Side-chain chemistry at a minibinder interface with a Comamonas DUF3168 protein

A surface that mixes exposed hydrocarbon with charges of both signs poses a difficult chemical problem. A binder must cover the nonpolar groups while leaving the charged ones either paired or in water. The DUF3168 domain-containing protein from Comamonas presents such a site, with valines lying among arginines, aspartates and a glutamate across its strands and loops. The binder considered here is a 90-residue miniprotein.

Target sequence: MLALEKLMAQRLRELPALTGWAVRTGTDDADRRPVPAVDVRMGGASVPSGNQRSVQLQPEWQVVLVSKRSSDAADVLDGVIEAVIAALHNWRPVASRAWTELKLVRVLPVDVVDVALIGFELTFTTTSVFNGQQ

Starting binder sequence: SDQTAYLKNPNVMIRITVKEDGEIEFEFSGSFEDFEDEDWEEMFEKIKRGIESDRLSPELKKALKKLLEYLKRQQPYYRAYRKYRKRKNQ

Predicted structure:
Amino acid sequence: MLALEKLMAQRLRELPALTGWAVRTGTDDADRRPVPAVDVRMGGASVPSGNQRSVQLQPEWQVVLVSKRSSDAADVLDGVIEAVIAALHNWRPVASRAWTELKLVRVLPVDVVDVALIGFELTFTTTSVFNGQQ
Amino acid sequence: SDQTAYLKNPNVMIRITVKEDGEIEFEFSGSFEDFEDEDWEEMFEKIKRGIESDRLSPELKKALKKLLEYLKRQQPYYRAYRKYRKRKNQ
Repeated sequence: MLALEKLMAQRLRELPALTGWAVRTGTDDADRRPVPAVDVRMGGASVPSGNQRSVQLQPEWQVVLVSKRSSDAADVLDGVIEAVIAALHNWRPVASRAWTELKLVRVLPVDVVDVALIGFELTFTTTSVFNGQQ
Repeated sequence: SDQTAYLKNPNVMIRITVKEDGEIEFEFSGSFEDFEDEDWEEMFEKIKRGIESDRLSPELKKALKKLLEYLKRQQPYYRAYRKYRKRKNQ
């Protein structure tokens, strides 16, 4: 699960639309990087189904976009959001049969405690099956 | 509907959720282990400014007050841990 966070960040770093944006994860970046920034974080996992032999996990990852509040912030963020969705929705980061491609499940405007900033949260999920004791 | 805000720090990002029923959740990404005194002070000042701001809802401000109280209780434990590490590295 945490390896997917790194793969997502690596793919986002390749996007021309994010030129000039810091791209970080919650597990490997420890700095005071400037805004604008993209943070990739794991939001948890759900267990929508399972049986005596296997457990199906639906982990969620959040891509958090933060930039300065400005008159053109909405246009800039719209372009970045579109690029992130195009890069990650239906993308299969690992050629393993244990994981499905990512699916966008939510786009949410969010507040930032530093009120000079504006933010959006994109939530992606995937599905993995873990076999229990057989 | 739920209200969500983010507090961004160099080593720790905190997701703050106020649910429709008033329940407050905090989700932490990262660690306070490397926070110096200046990092704690900067974080507390961000929270205080958010509480005083007109841009955040009263519900989020209530959540920030609870978060500030919680974090102030955690700081002494992390400060003690830093002193332990310094002594061990001598």

All complexes described here are computational models, and every binding outcome is a prediction from them, not a measurement. Each mutant is built on, and compared with, the best design so far, called the reference. Mutations always refer to the binder.

For Y6L, predicted affinity is far lower than for the starting design. Tyr6, in the binder's first strand, lies against target Arg41, Val64, Val110 and Glu121 and forms a hydrogen bond to Glu121, while its backbone pairs with target Asp111 and Val113. With leucine, the complex cannot be modeled reliably. Hydrophobicity alone appears insufficient to replace a broad ring with a polar tip.

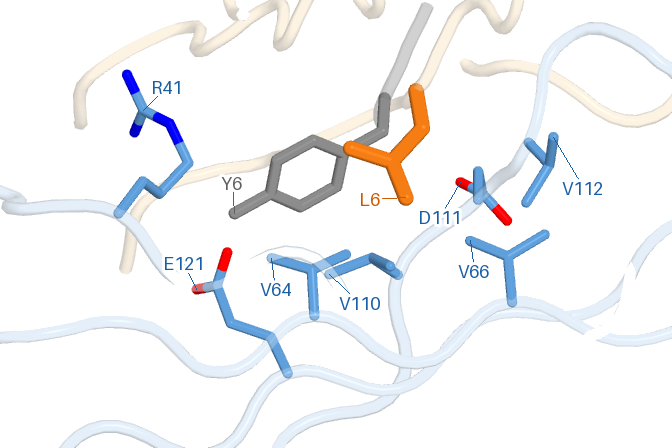
Y6L, with the old side chain in gray, the new one in orange and target residues, including Arg41, Val64, Val110 and Glu121, in blue. Only one of the repeated predictions is pictured each time, with dashes for its possible hydrogen bonds; the description keeps to bonds found in a majority of the models.

Binding of the L64E mutant is predicted to be severely impaired. Leu64, in the binder's second helix, rests against target Val113. Glutamate still reaches that valine, and binder Met13 gains a contact with target Val64, but a carboxylate beside hydrocarbon probably loses water without finding a compensating partner.

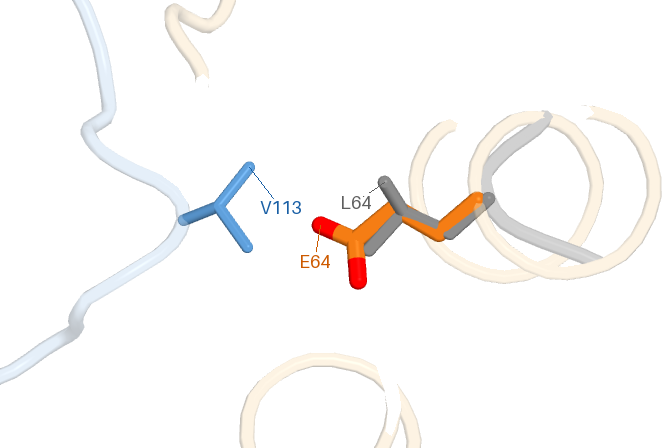
L64E beside target Val113.

Under K8L, modeled binding is better, and this mutant becomes the reference. Lys8 of the binder's first strand forms a salt bridge with target Asp39 and touches Val66, but also sits near the like charge of Arg24. Leucine keeps the Val66 contact and adds target Val112, although binder Pro10 loses contact with target Arg32. Added nonpolar contact and relief of repulsion seem to outweigh the lost salt bridge.

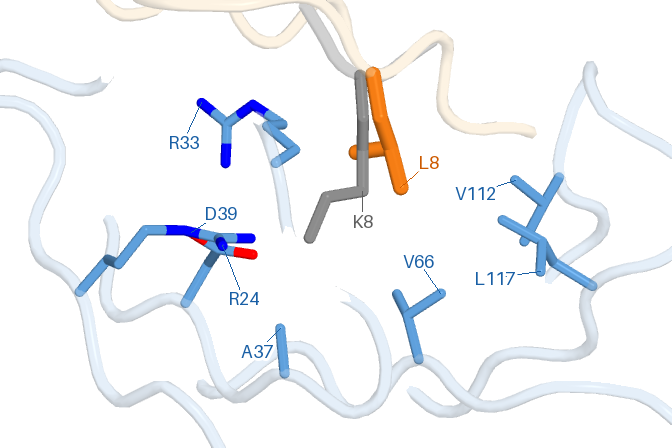
K8L among target Arg24, Asp39, Val66 and Val112.

The prediction for Y6N is a large loss of binding. As with leucine, no dependable bound arrangement emerges. Asparagine can form hydrogen bonds, but it is presumably too short to reach target Glu121 and too small to cover Val64 and Val110 as tyrosine does.

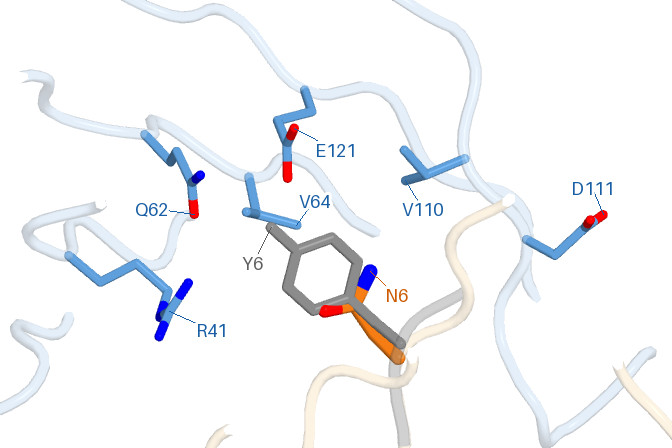
Y6N with target Arg41, Val64, Val110 and Glu121.

Adding N11R should leave binding about the same. In the reference, Asn11 of the binder's loop forms hydrogen bonds to target Asp29 and the backbone of Ala30. Arginine makes a salt bridge with Asp29, and backbone hydrogen bonds link the loop to target Ala30 and Arg32. Exchanging one polar arrangement for another may yield little net benefit, and the mutation is not retained at this stage.

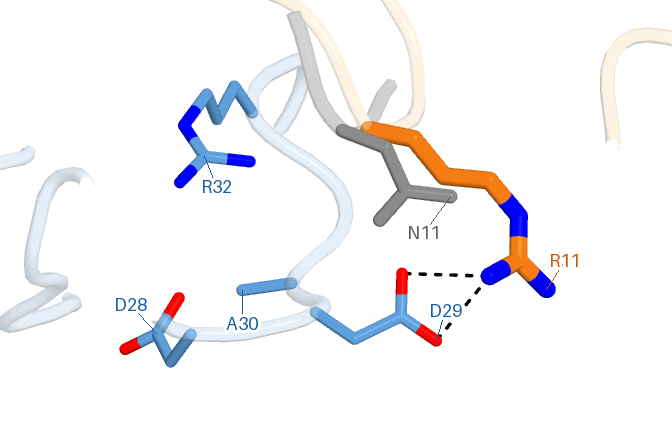
N11R near target Asp29, Ala30 and Arg32.

The Y6D mutant has a much lower computed affinity than the reference. Aspartate preserves the backbone pairing with target Asp111 and Val113 and forms a salt bridge with Arg41, yet gives up the tyrosine's contacts with Val64, Val110 and Glu121. Binder Thr4, Asn11 and Met13 also lose contacts. Strand pairing and a new ion pair apparently cannot make up for the missing ring.

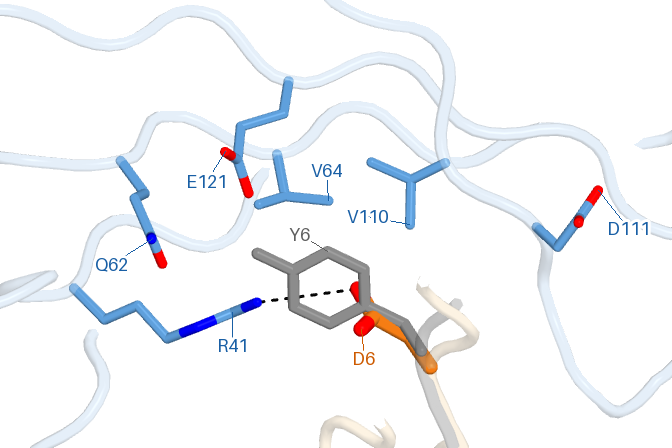
Y6D with target Arg41, Val64, Val110 and Glu121.

For L8N/R15V, predicted binding is greatly impaired. Binder residue 8 leaves target Val66 and Val112 and contacts Arg32 instead. In the binder's second strand, Arg15 loses its salt bridge with target Glu121, and the replacing valine only grazes Arg41. Binder Tyr6 also loses its packing against target Arg41 and Glu121, and Thr4 against Val110. Both mutations remove plausible sources of affinity, so neither can be assigned the whole loss.

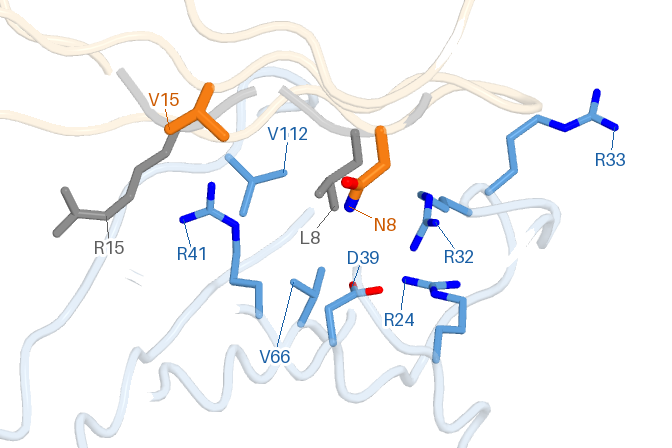
L8N/R15V with target Arg32, Arg41, Val66 and Val112.

With N9A/N11R, binding is expected to be better, and the reference now carries K8L/N9A/N11R. In the binder's loop, residue 9 exchanges a hydrogen bond involving target Arg33 for backbone pairing with Arg32, while Arg11 again forms a salt bridge with target Asp29. Since N11R alone makes little difference, Ala9 seems to contribute, either by itself or together with the arginine. The Arg32 pairing is not a full explanation, because it also appears with N11R alone.

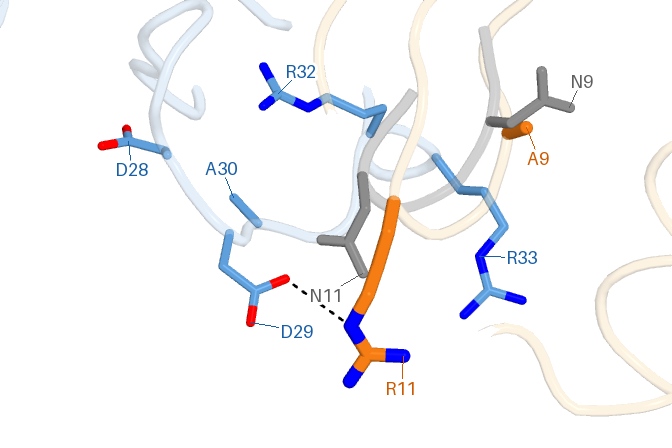
N9A/N11R beside target Asp29, Arg32 and Arg33.

The prediction for K46N/Y84R is essentially no change. Lys46, in the binder's first helix, only brushes target Arg33 and Val113, and asparagine is similarly marginal near Val113 and Asp114. Binder residue 84, in the second helix, makes no persistent target contact in either form. The reference is kept.

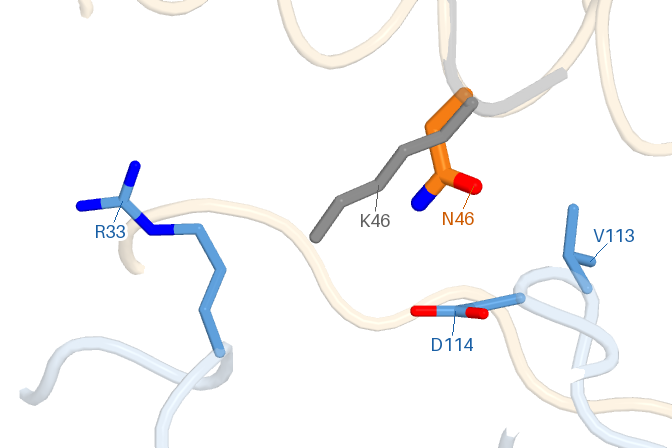
The K46N mutation of K46N/Y84R, with target Arg33, Val113 and Asp114.

Introducing R15Q should make binding weaker. Binder Arg15 pairs with target Glu121 despite lying near the positive charges of Arg41 and Arg106. Glutamine contacts Arg41 and forms a hydrogen bond to target Gln62, but the salt bridge disappears, as do the contacts of binder Tyr6 with target Arg41 and binder Leu56 with target Val115. In contrast to position 8, the ion pair here seems worth the nearby repulsion.

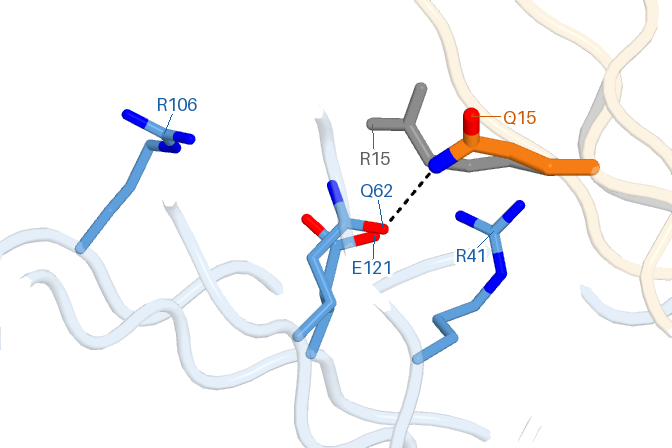
R15Q among target Arg41, Gln62, Arg106 and Glu121.

The modeled affinity of L7G is lower than that of the reference. Leu7 of the binder's first strand sits against target Val113, which glycine scarcely reaches. The loss probably reflects reduced nonpolar contact, and glycine may also loosen a strand that must pair with the target.

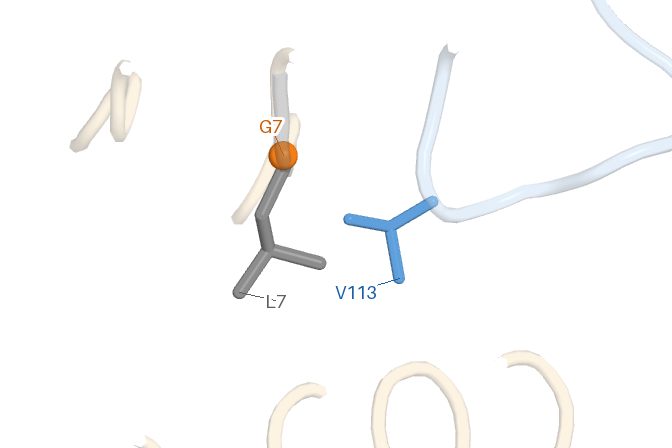
L7G beside target Val113.

Binding of K46N/A80E is predicted to be about unchanged. Binder residue 46 again has only a glancing contact, with target Val113, and residue 80 in the second helix has no lasting contact as alanine or glutamate. Both positions appear tolerant of these mutations, and neither is carried forward.

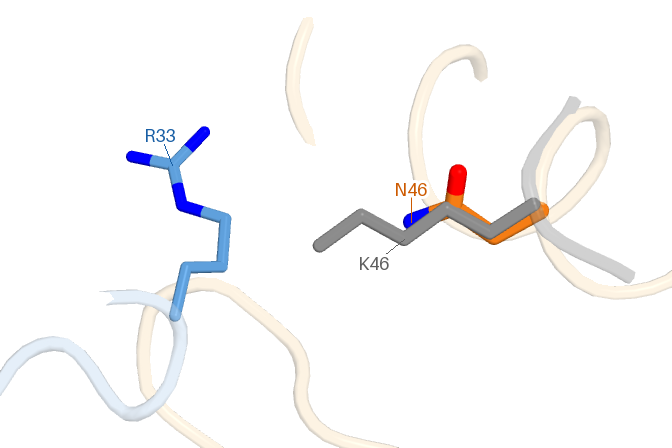
The K46N mutation of K46N/A80E, with target Arg33.

Under E69A, computed binding is largely unaffected. Neither glutamate nor alanine at this position in the binder's second helix engages the target consistently, so removing the charge has no evident consequence for the interface. The reference stands.

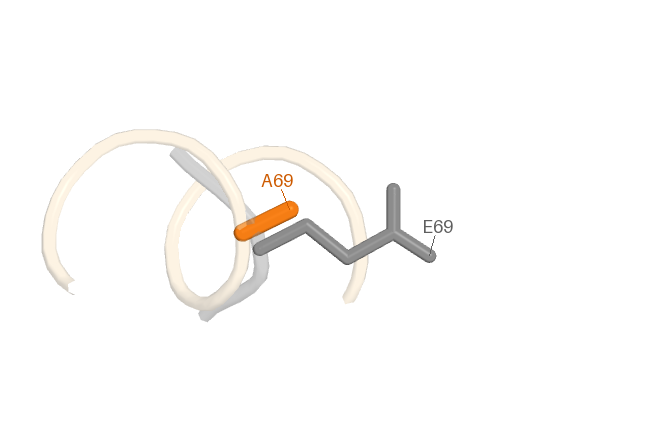
E69A, with no target residue close enough to be drawn.

For A9E, the prediction is a loss of binding. The backbone pairing between binder Ala9 and target Arg32 is lost, and glutamate retains only a faint contact with that residue. Binder Asp34 no longer lies near the like charge of target Asp29, but this brings no net gain. Although arginines are nearby, the glutamate forms no salt bridge, and its size or charge may disturb the fit of the loop.

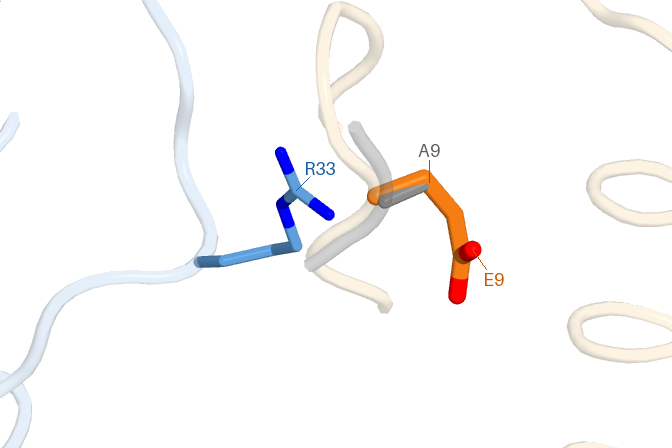
A9E near target Arg33.

Adding G30A/I47F is expected to make binding much weaker. Gly30, in a binder loop, lightly touches target Gly26 and Arg32, and Ile47 in the first helix lightly touches target Val113. Neither replacement maintains a target contact. Such small changes do not explain so large a loss. Strain in the loop or crowding within the binder is possible, but the two mutations cannot be separated.

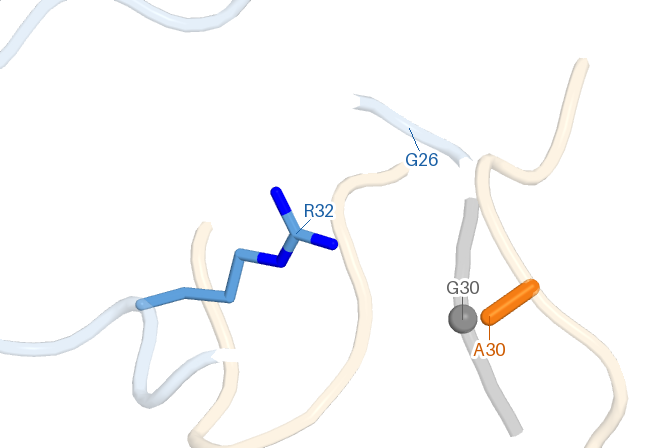
The G30A mutation of G30A/I47F, with target Gly26 and Arg32.

The I16M/G30S mutant has a lower predicted affinity than the reference. Residue 16, in the binder's second strand, remains at the fringe of target Val113, while Ser30 loses the glycine's faint contacts with target Gly26 and Arg32. The contacts again explain little. Both mutants that replace Gly30 fare worse, which is consistent with a need for glycine, although each carries another mutation.

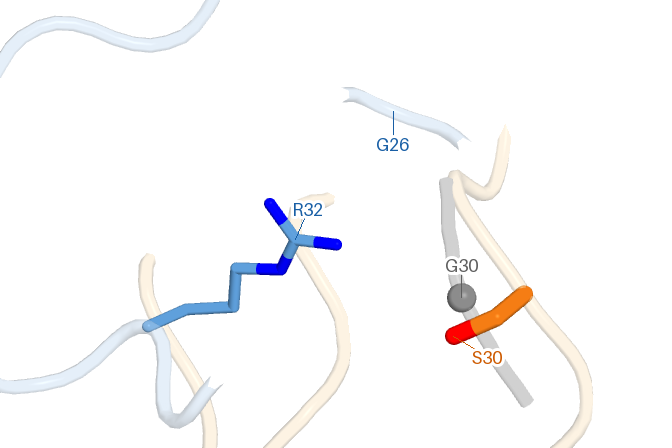
The G30S mutation of I16M/G30S, with target Gly26 and Arg32.

Modeled binding is impaired in the L7Y mutant. Tyrosine keeps the contact with target Val113, and binder Arg11 gains a backbone hydrogen bond with target Ala30, so no missing interaction accounts for the result. Taken with L7G, it suggests that this position prefers a medium-sized aliphatic side chain to either an empty space or a bulky ring.

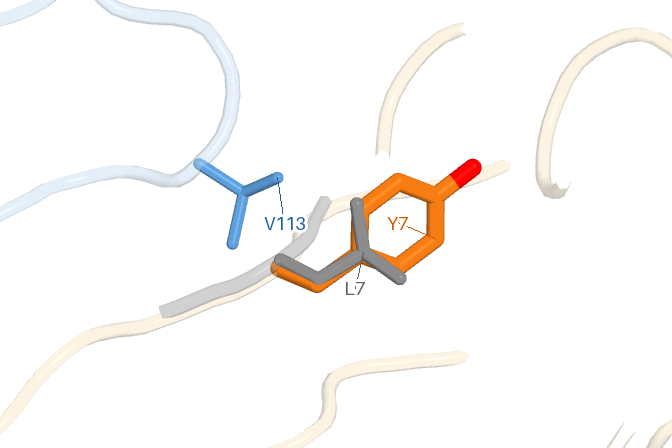
L7Y beside target Val113.

With A9G, binding is predicted to be much the same, and alanine is retained. Glycine preserves the backbone pairing with target Arg32, and binder Leu8 gains a contact with that arginine. The alanine methyl group thus seems dispensable. Across asparagine, alanine, glutamate and glycine, the simplest inference is that position 9 benefits from being small.

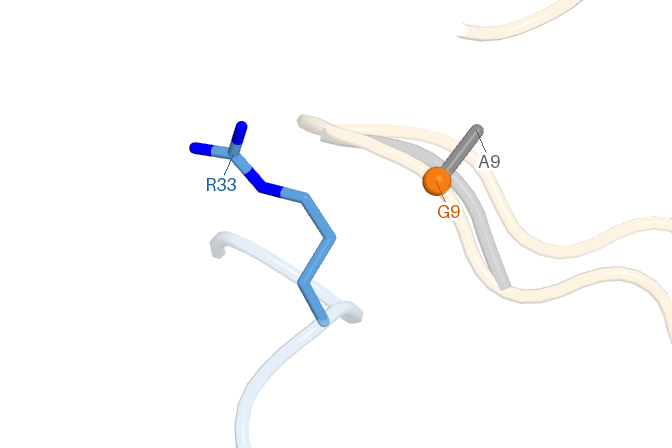
A9G near target Arg33.

The best design overall is K8L/N9A/N11R, which is predicted to bind better than the starting design and has a confidently modeled interface.

Final binder sequence: SDQTAYLLAPRVMIRITVKEDGEIEFEFSGSFEDFEDEDWEEMFEKIKRGIESDRLSPELKKALKKLLEYLKRQQPYYRAYRKYRKRKNQ

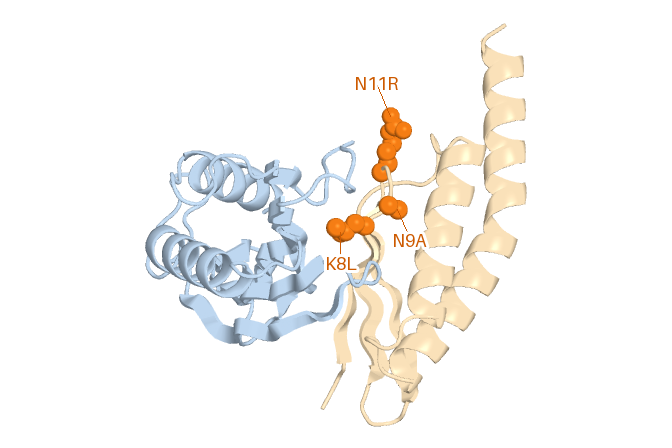
The final complex, with the target in pale blue, the binder in pale orange and the side chains that differ from the start as orange spheres.

The predictions favor a binder whose first strand pairs with the target backbone at Asp111 and Val113 and presents tyrosine at position 6, where the ring covers target Val64 and Val110 and the hydroxyl can reach Glu121. Around this anchor they favor aliphatic side chains, with binder Leu7 and Leu64 against target Val113 and binder Leu8 against target Val66. They also favor arginine at binder position 15, paired with target Glu121, and alanine or glycine at position 9, where the backbone meets target Arg32. Binder Arg11 offers a salt bridge to target Asp29, though with no clear benefit on its own.

The changes to avoid, by the same predictions, are leucine or small polar residues at binder position 6, glycine or tyrosine at 7, a return to lysine at 8, glutamate at 9 or 64, and loss of the charge at 15. Binder Gly30, Ile16 and Ile47 are best left in place, although their individual roles are unresolved, while positions 46, 69, 80 and 84 tolerate the mutations tried. Overall, the models favor close nonpolar coverage of the target's valines, with each salt bridge judged by the packing it displaces and the charges around it.